Mutating an antibody Fv against RNA polymerase subunit sigma

Target, RNA polymerase subunit sigma (residues unprefixed): MLNKIRKQKIGDKEYSFKMTNRTIRKIDEKYGNYGSVIYGLMEGQQFYTNALRLVSMCCVDKEKVLINKEENTYEEKIKEWDIEELENVITGQQYQEITNLAVELYIDYMGLNKNNEEETKNKEAKKEKN

Starting Fv (heavy chain H:, light chain L:, each numbered sequentially): VH: QVQLQESGPGLVKPSETLSLTCTVSGFTRTHLGVHWVRQAPGKGLEWLGVIYSRGYTFYNTPFTSRLTISVDTSKNQFSLKLSSVTAADTAVYYCARTQDGAFLHWGQGTLVTVSS VL: EIVLTQSPDFQSVTPKEKVTITCRASQSVDNFFHWYQQKPDQSPKLLIKHADNLHSGIPSRFSGSGSGTDFTLTINSLEAEDAATYYCQQSLIFLTTFGQGTKLEIK

Predicted starting complex, target first:
């Protein structure tokens, strides 16, 4: 459960996601306060924006990034998105999927195993609400 | 203007299930983050748990085996069920919402007495 | 679990005096920390959010300070209506906790 890797399609490509301690540092660096992102997500303040912010820093896939054009030199970096980049490539359906993913990533990260039964009930109820 | 109102039976017998409803009005749509907090007579505040939109729930550790929190988002109604109650469960029960982690909106509370 | 310990449990105070209530967290909660006032037969009322941010409508004689593990609520020039029980709360994680409470009485 705590080591769960979750999959999500972003545009035409599928990526792998897991929230880690790195995610917290990246959010602090980019958005100034991971607490505001998490509480916004969980309490519904800027819910969609904060879901994108969290998921944008949770990817575990690496990509090659050109670092020297003249020498054609690349470096492997963990994939991240700017929010505008995400907005431009995701569909409306993918946006809704990302809101669910964001919450699930945080629950996994916190190790809230006592809520596994509640997650199953939520999936059954979500089938009716989606 | 967010308003919360608790309702339910004021008397519950030992070993039975305590059941309460919280109705939320004054805002639309977010339905996110309804907490339950109780206070035994003459005692402090005790957080029981929370339900967020989409039905994700988190319970305070002592209550994980007995507590169920649920929501009917179409009615903005939140439910609390606490099974196998004893006299120790006698308390005023509040539903409340947070803003950025702080409890800004509280219901008026409802006293539940567990007695034979 | 993050335990919040308030001090004192009880204090009898004279009007116009300065009152200080402390709350210590068992681990750092940064500034995700809040204070409440509760009068008999009433719901708690938010006083201070995020350690030092006075909530709208709360008299300016109330103030908060601290960060990390040590937090203080101060009432400058106590008034009779301030007789109540005061609670601290941490919200660093959504598994929130309250302090045990501090009861203030007027002499």
């Amino acid at each position: 459960m705590l080591n769960k890797i979750r999959k999500q399609k972003i545009g035409d490509k599928e990526y792998s996601f897991k929230m880690t301690n790195r995610t917290i540092r990246k959010i602090d660096e980019k958005y100034g306060n991971y607490g505001s992102v998490i509480y916004g997500l969980m309490e519904g303040q800027q819910f969609y924006t904060n879901a994108l912010r969290l998921v944008s820093m949770c990817c575990v896939d690496k990509e090659k990034v050109l670092i020297n054009k003249e020498e054609n030199t690349y470096e492997e970096k963990i994939k991240e998105w700017d929010i505008e980049e995400l907005e431009n490539v995701i569909t409306g359906q993918q946006y809704q999927e990302i809101t669910n993913l964001a919450v699930e990533l945080y629950i996994d990260y916190m190790g809230l195993n006592k809520n596994n039964e509640e997650e199953t009930k939520n999936k059954e109820a979500k089938k009716e609400k989606n | 203007q967010v308003q919360l109102q608790e309702s339910g039976p004021g008397l519950v017998k030992p070993s039975e299930t305590l059941s309460l409803t919280c109705t939320v009005s004054g805002f639309t749509r977010t339905h996110l983050g309804v907490h339950w907090v109780r206070q035994a007579p003459g005692k402090g505040l005790e957080w029981l748990g929370v339900i967020y939109s989409r039905g994700y729930t988190f319970y305070n550790t002592p209550f994980t085996s007995r507590l169920t929190i649920s929501v009917d988002t179409s009615k903005n109604q939140f439910s609390l069920k606490l099974s196998s109650v004893t006299a120790a469960d006698t308390a005023v029960y509040y539903c409340a919402r947070t803003q950025d982690g702080a409890f800004l909106h509280w219901g008026q509370g409802t006293l539940v007495t567990v007695s034979s | 679990e993050i335990v919040l310990t308030q001090s004192p449990d009880f204090q009898s105070v004279t009007p116009k005096e300065k009152v200080t209530i402390t709350c210590r967290a068992s681990q750092s909660v940064d500034n995700f920390f809040h204070w409440y006032q509760q009068k008999p037969d009433q719901s708690p009322k938010l006083l201070i959010k995020h350690a030092d941010n006075l909530h709208s409508g709360i008299p300016s004689r109330f103030s908060g300070s601290g960060s990390g593990t040590d937090f203080t609520l101060t009432i400058n020039s106590l008034e009779a209506e301030d007789a109540a029980t005061y609670y601290c709360q941490q919200s660093l994680i959504f598994l929130t906790t309250f302090g045990q409470g501090t009861k203030l009485e007027i002499k």

All structures are computed rather than measured, as is each verdict on whether a mutation strengthens, weakens or maintains binding.

1. Problem: The starting Fv is the first parent sequence. H:F58 packs against M42, I107 and L112, H:Q99 grazes E43 and Q45, and H:T57 has no stable contact. How does H:T57Q/H:F58W/H:Q99P fare? Solution: It scores far below the parent sequence, and no reliable complex emerges. Tryptophan may crowd the hydrophobic patch, or proline may distort CDR-H3.

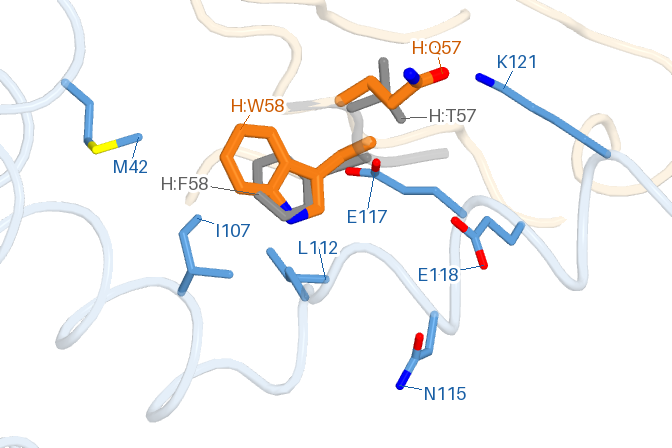
H:F58W and H:T57Q near M42, I107 and L112, with old side chains gray, new ones orange and target residues blue. Dashes in these pictures mark polar contacts in a single prediction; the text goes by what most predictions agree on, which may be fewer bonds.

2. Problem: In CDR-H3, the backbone of H:G101 hydrogen-bonds to E43. What does H:G101M do? Solution: This single mutation drops the design far below the parent sequence and leaves its placement uncertain. The loop probably needs glycine's small size or backbone freedom.

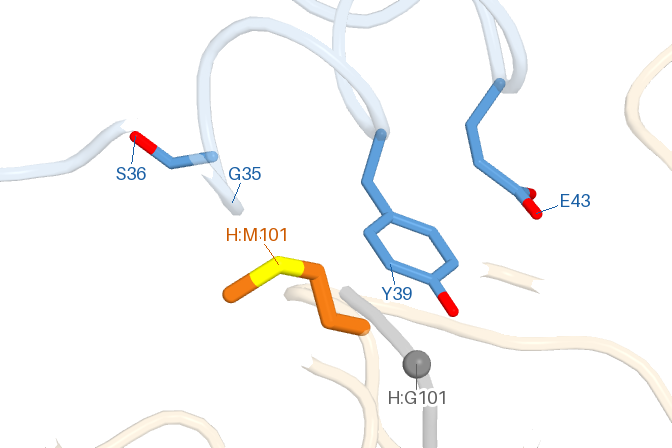
H:G101M beside G35, S36, Y39 and E43.

3. Problem: H:G55 in CDR-H2 only brushes N122. What follows from H:G55N? Solution: The variant scores about level with the parent sequence and is not kept. Asparagine finds no lasting partner, although the binder shifts and L:L95 meets L112. Position 55 seems to contribute little.

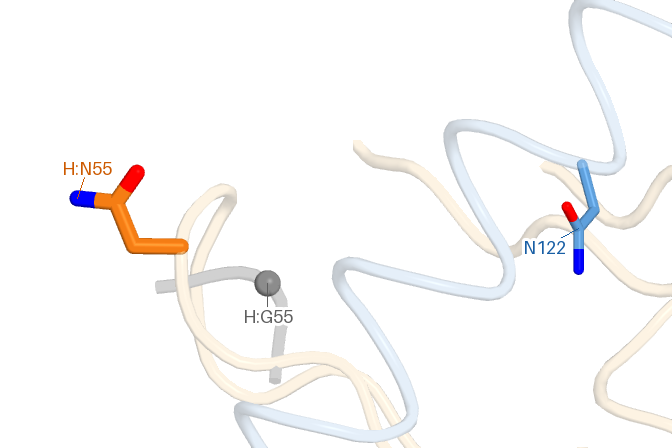
H:G55N beside N122.

4. Problem: H:Y52 rests on M42, H:Y56 on V103 and I107, and L:F94 in CDR-L3 on Y106, M110 and L112. L:L95 has no consistent contact. Where does H:Y52R/H:Y56F/L:F94H/L:L95F land? Solution: It lands far below the parent sequence, without a dependable pose. Putting arginine and histidine against largely nonpolar surfaces is a plausible cause, though neither is tested alone.

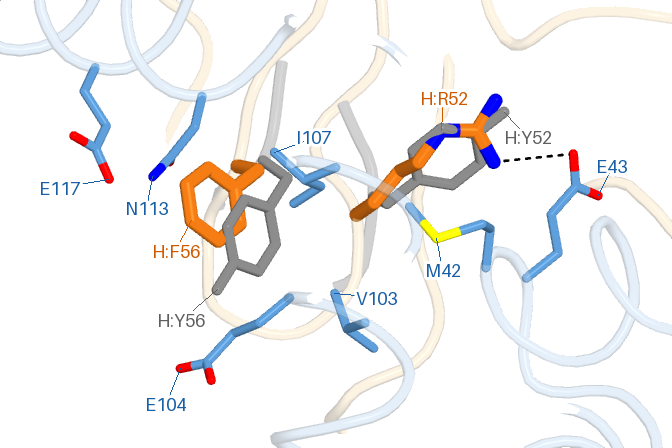
H:Y56F and H:Y52R with M42, E43, V103 and I107.

5. Problem: H:Y52 contacts M42, L:F32 in CDR-L1 lies on G35, and L:F94 contacts Y106, M110 and L112. What comes of H:Y52T/L:F32Y/L:F94Y? Solution: The variant scores above the parent sequence and replaces it. H:T52 retains M42, while L:Y32 adds a hydrogen bond to the Y34 backbone. L:Y94 packs against Y39, M42, E43 and Y106, hydrogen-bonding to E43 and, through its backbone, to Y106. In the shifted pose, H:H35 bonds to E43 and H:S53 to the M42 backbone. H:D100 and H:G101 lose their backbone bonds to E43, but H:D100 also stops crowding it with a like charge. Better partners for E43 may explain the gain, which belongs to the three mutations together.

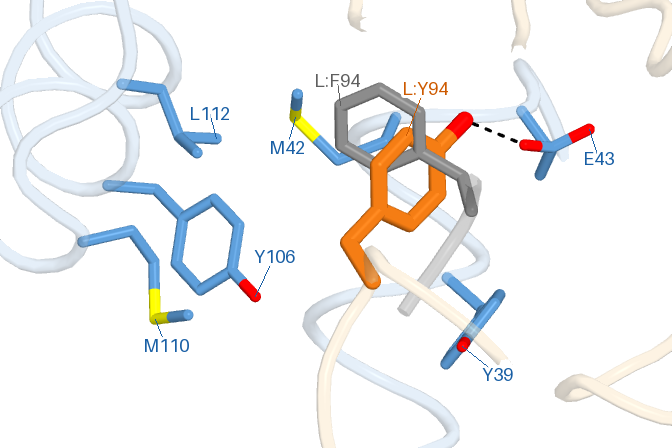
L:F94Y among Y39, M42, E43 and Y106.

6. Problem: H:G101 now just skims Y39. How does H:G101Y compare? Solution: It scores far below the parent sequence, with no trustworthy complex. As with methionine, a bulky side chain apparently does not fit, even though the glycine itself touches little.

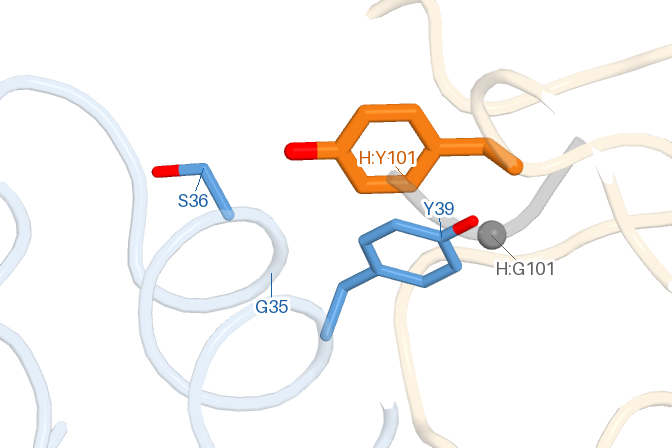
H:G101Y near G35, S36 and Y39.

7. Problem: H:Y56 contacts V103, I107, K114 and N116 and hydrogen-bonds to E104 and E119. L:Y94 bonds to E43 and Y106, the H:T98 backbone bonds to Q45, and H:H31 lacks a steady partner. What results from H:H31Q/H:Y56F/H:T98S/L:Y94V? Solution: The design falls far below the parent sequence and cannot be placed reliably. Removing two tyrosine hydroxyls that face glutamates is a likely cost, but four simultaneous mutations obscure the cause.

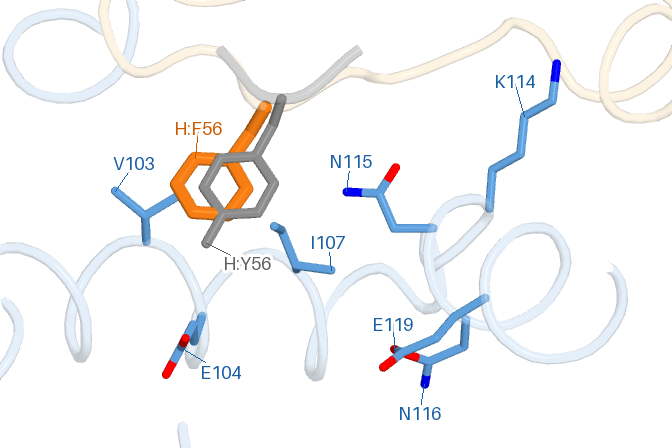
H:Y56F with V103, E104, I107 and E119.

8. Problem: H:S53 hydrogen-bonds to the backbones of M42 and G44 and touches E43. H:R29 grazes G44, and H:Y56 reaches V103, E104 and I107. How does H:R29L/H:S53T/H:Y56T score? Solution: It scores far below the parent sequence, and no convincing pose forms. Threonine may be too bulky for the close backbone approach at 53 and too short to replace tyrosine at 56.

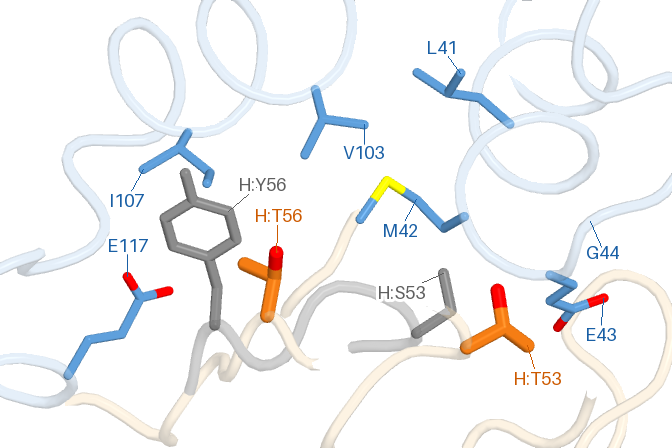
H:Y56T and H:S53T near M42, G44, V103 and I107.

9. Problem: H:R97 lightly touches E43 and Q45, H:D100 rests on S36, and L:Y94 sits among Y39, M42, E43 and Y106. What is the effect of H:R97L/H:D100N/L:Y94V? Solution: The variant scores below the parent sequence. L:V94 reaches only L112, and H:L97 has no stable contact. The binder moves, giving E43 backbone bonds from H:N100 and H:G101 but costing it the bond from H:H35. Losing the tyrosine's ring and hydroxyl probably outweighs these replacements.

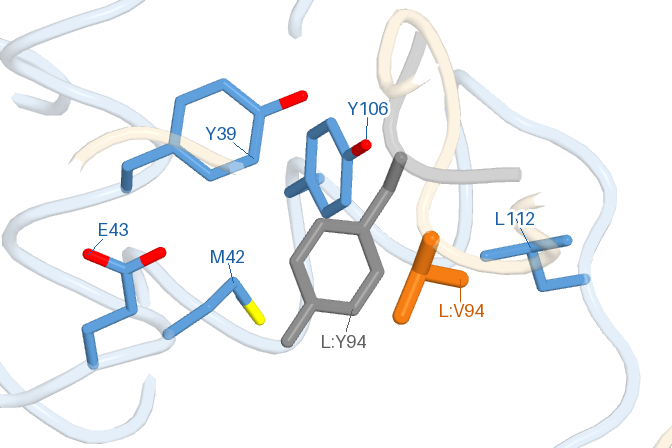
L:Y94V with Y39, M42, E43, Y106 and L112.

10. Problem: H:Y56 bonds to E104 and E119, H:F58 covers M42, I107 and L112, and the H:T98 backbone bonds to Q45. What happens with H:Y56R/H:F58I/H:T98I? Solution: The combination comes in below the parent sequence. H:R56 forms a salt bridge with E104 and touches I107, and H:I98 meets Y39, but H:I58 keeps only L112. The shifted pose loses the backbone pairing of H:S53 with M42 and the bond from H:R54 to N100. Reduced coverage at 58 may be responsible.

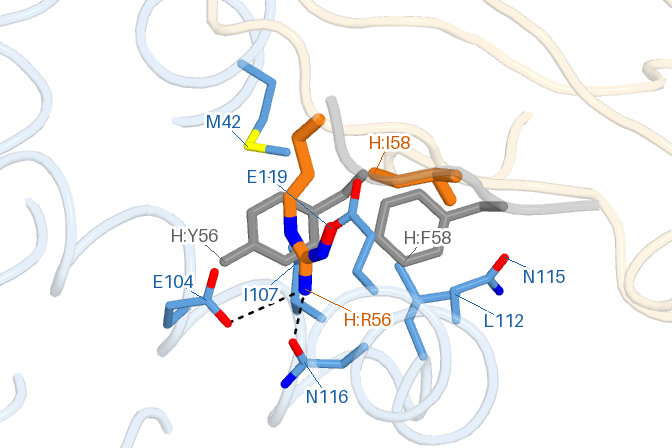
H:Y56R and H:F58I beside M42, E104, I107 and L112.

11. Problem: The rings of H:Y56 and H:F58 both contact I107 and its surroundings, while H:D100 touches S36. Where does H:Y56T/H:F58M/H:D100N place? Solution: It places below the parent sequence. H:T56 hardly reaches V103 and I107, and H:M58 holds I107 and L112 but not M42. The backbones of H:N100 and H:G101 bond to E43 as the binder shifts, while H:H35 loses its bond to E43 and H:S53 its backbone pairing with M42. Replacing both rings seems to loosen CDR-H2.

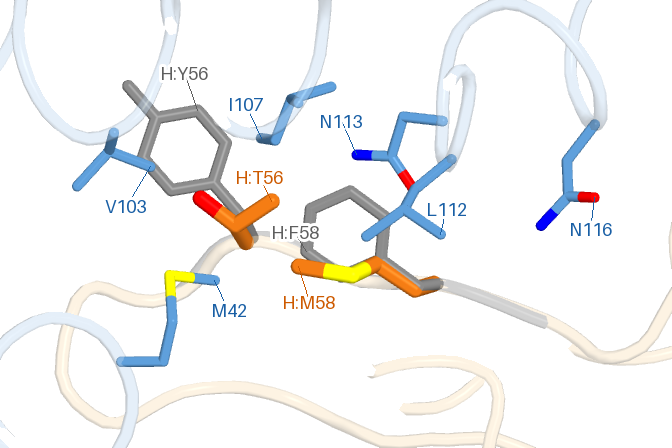
H:Y56T and H:F58M near M42, V103, I107 and L112, with the old binder laid onto the new pose.

12. Problem: H:V50 brushes E43, H:S53 bonds to the M42 and G44 backbones, H:Y56 to E104 and E119, and H:T98 to Q45. How does H:V50I/H:S53L/H:Y56T/H:T98I do? Solution: It scores far below the parent sequence, with no reliable structure. As in variant 8, a larger residue at 53 accompanies H:Y56T. Variant 11 has H:Y56T with serine at 53 and suffers less, which suggests crowding there.

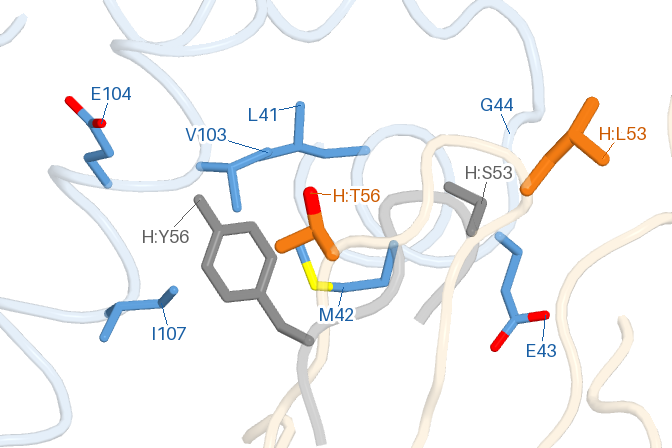
H:Y56T and H:S53L with M42, G44, E104 and I107.

13. Problem: H:Y56 packs against V103, I107, K114 and N116 and bonds to E104 and E119. What does H:Y56R do alone? Solution: It scores above the parent sequence and is carried forward. Arginine makes a salt bridge with E104, lies along I107 and hydrogen-bonds to N113. The pose adjusts, bringing H:R54 onto V103 and taking H:F58 off M42. A long, positive side chain appears to suit an acid beside a hydrophobic residue. The loss in variant 10 therefore points to its other mutations.

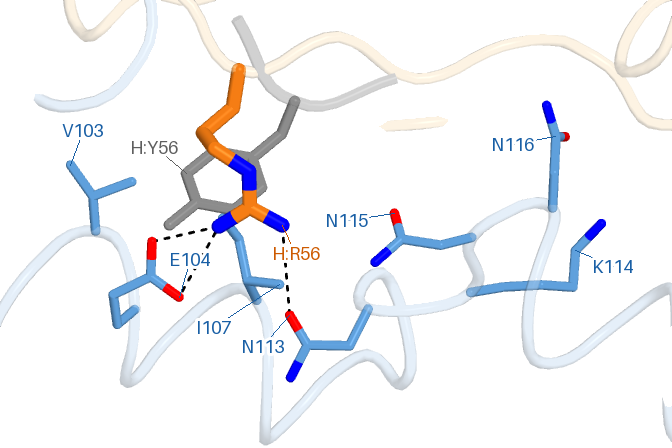
H:Y56R among V103, E104, I107 and N113.

14. Problem: H:S53 now bonds to the L41 and M42 backbones and touches E43 and F47. H:R54 contacts F47, V103 and N100, H:T98 contacts Y39, E43 and Q45, and L:I93 contacts Y39 and M110. What does H:S53A/H:R54N/H:T98I/L:I93Q bring? Solution: Scoring far above the parent sequence, this variant takes its place. H:A53 preserves the backbone pairing with M42 and the packing, and H:N54 keeps arginine's three partners. H:I98 packs against Y39 and E43 and keeps its backbone bond to Q45, whereas L:Q93 merely grazes Y39. Elsewhere, H:H31 gains packing with Y48, H:H35 with E43 and L:Y94 with L112. A closer fit may help, but several hydrogen bonds disappear, and the contacts do not clearly explain so large a gain.

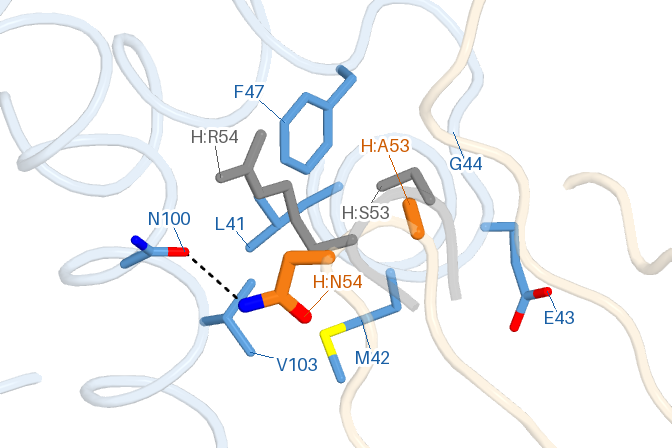
H:S53A and H:R54N near M42, F47, N100 and V103.

Variant 14 is the best overall, scoring far above the start with a confidently predicted interface. It carries H:Y52T/H:S53A/H:R54N/H:Y56R/H:T98I/L:F32Y/L:I93Q/L:F94Y.

Final Fv: VH: QVQLQESGPGLVKPSETLSLTCTVSGFTRTHLGVHWVRQAPGKGLEWLGVITANGRTFYNTPFTSRLTISVDTSKNQFSLKLSSVTAADTAVYYCARIQDGAFLHWGQGTLVTVSS VL: EIVLTQSPDFQSVTPKEKVTITCRASQSVDNYFHWYQQKPDQSPKLLIKHADNLHSGIPSRFSGSGSGTDFTLTINSLEAEDAATYYCQQSLQYLTTFGQGTKLEIK

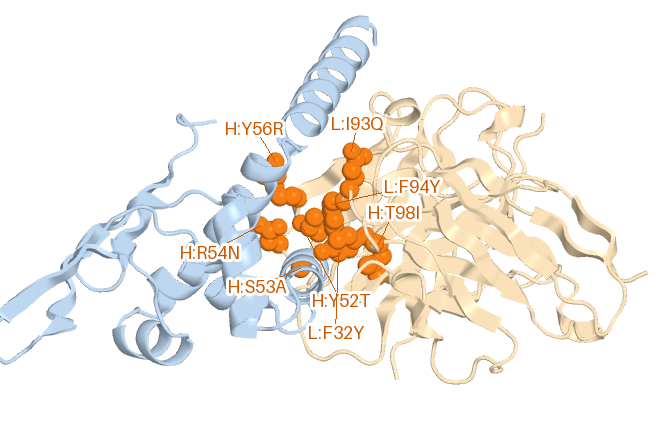
The whole final complex, with the target pale blue, the binder pale orange and side chains that differ from the start as orange spheres.

The predictions favor a binder that engages two helical regions of this target. Around Y39, M42 and E43, they favor tyrosine at L:94 for both packing and hydrogen bonding, with H:H35 as another partner for E43. Alanine or serine at H:53 allows backbone pairing with M42, and isoleucine or threonine at H:98 fits against Y39. From N100 to N113, they favor arginine at H:56 opposite E104, the only gain traced to a single mutation. Beside it belong a polar residue at H:54 for N100 and phenylalanine at H:58 over I107 and L112.

The clearest thing to avoid is a bulky replacement for H:G101. Larger residues at H:53, threonine at H:56, replacements for H:F58 and valine at L:94 also appear only in lower-scoring variants, though always alongside other mutations.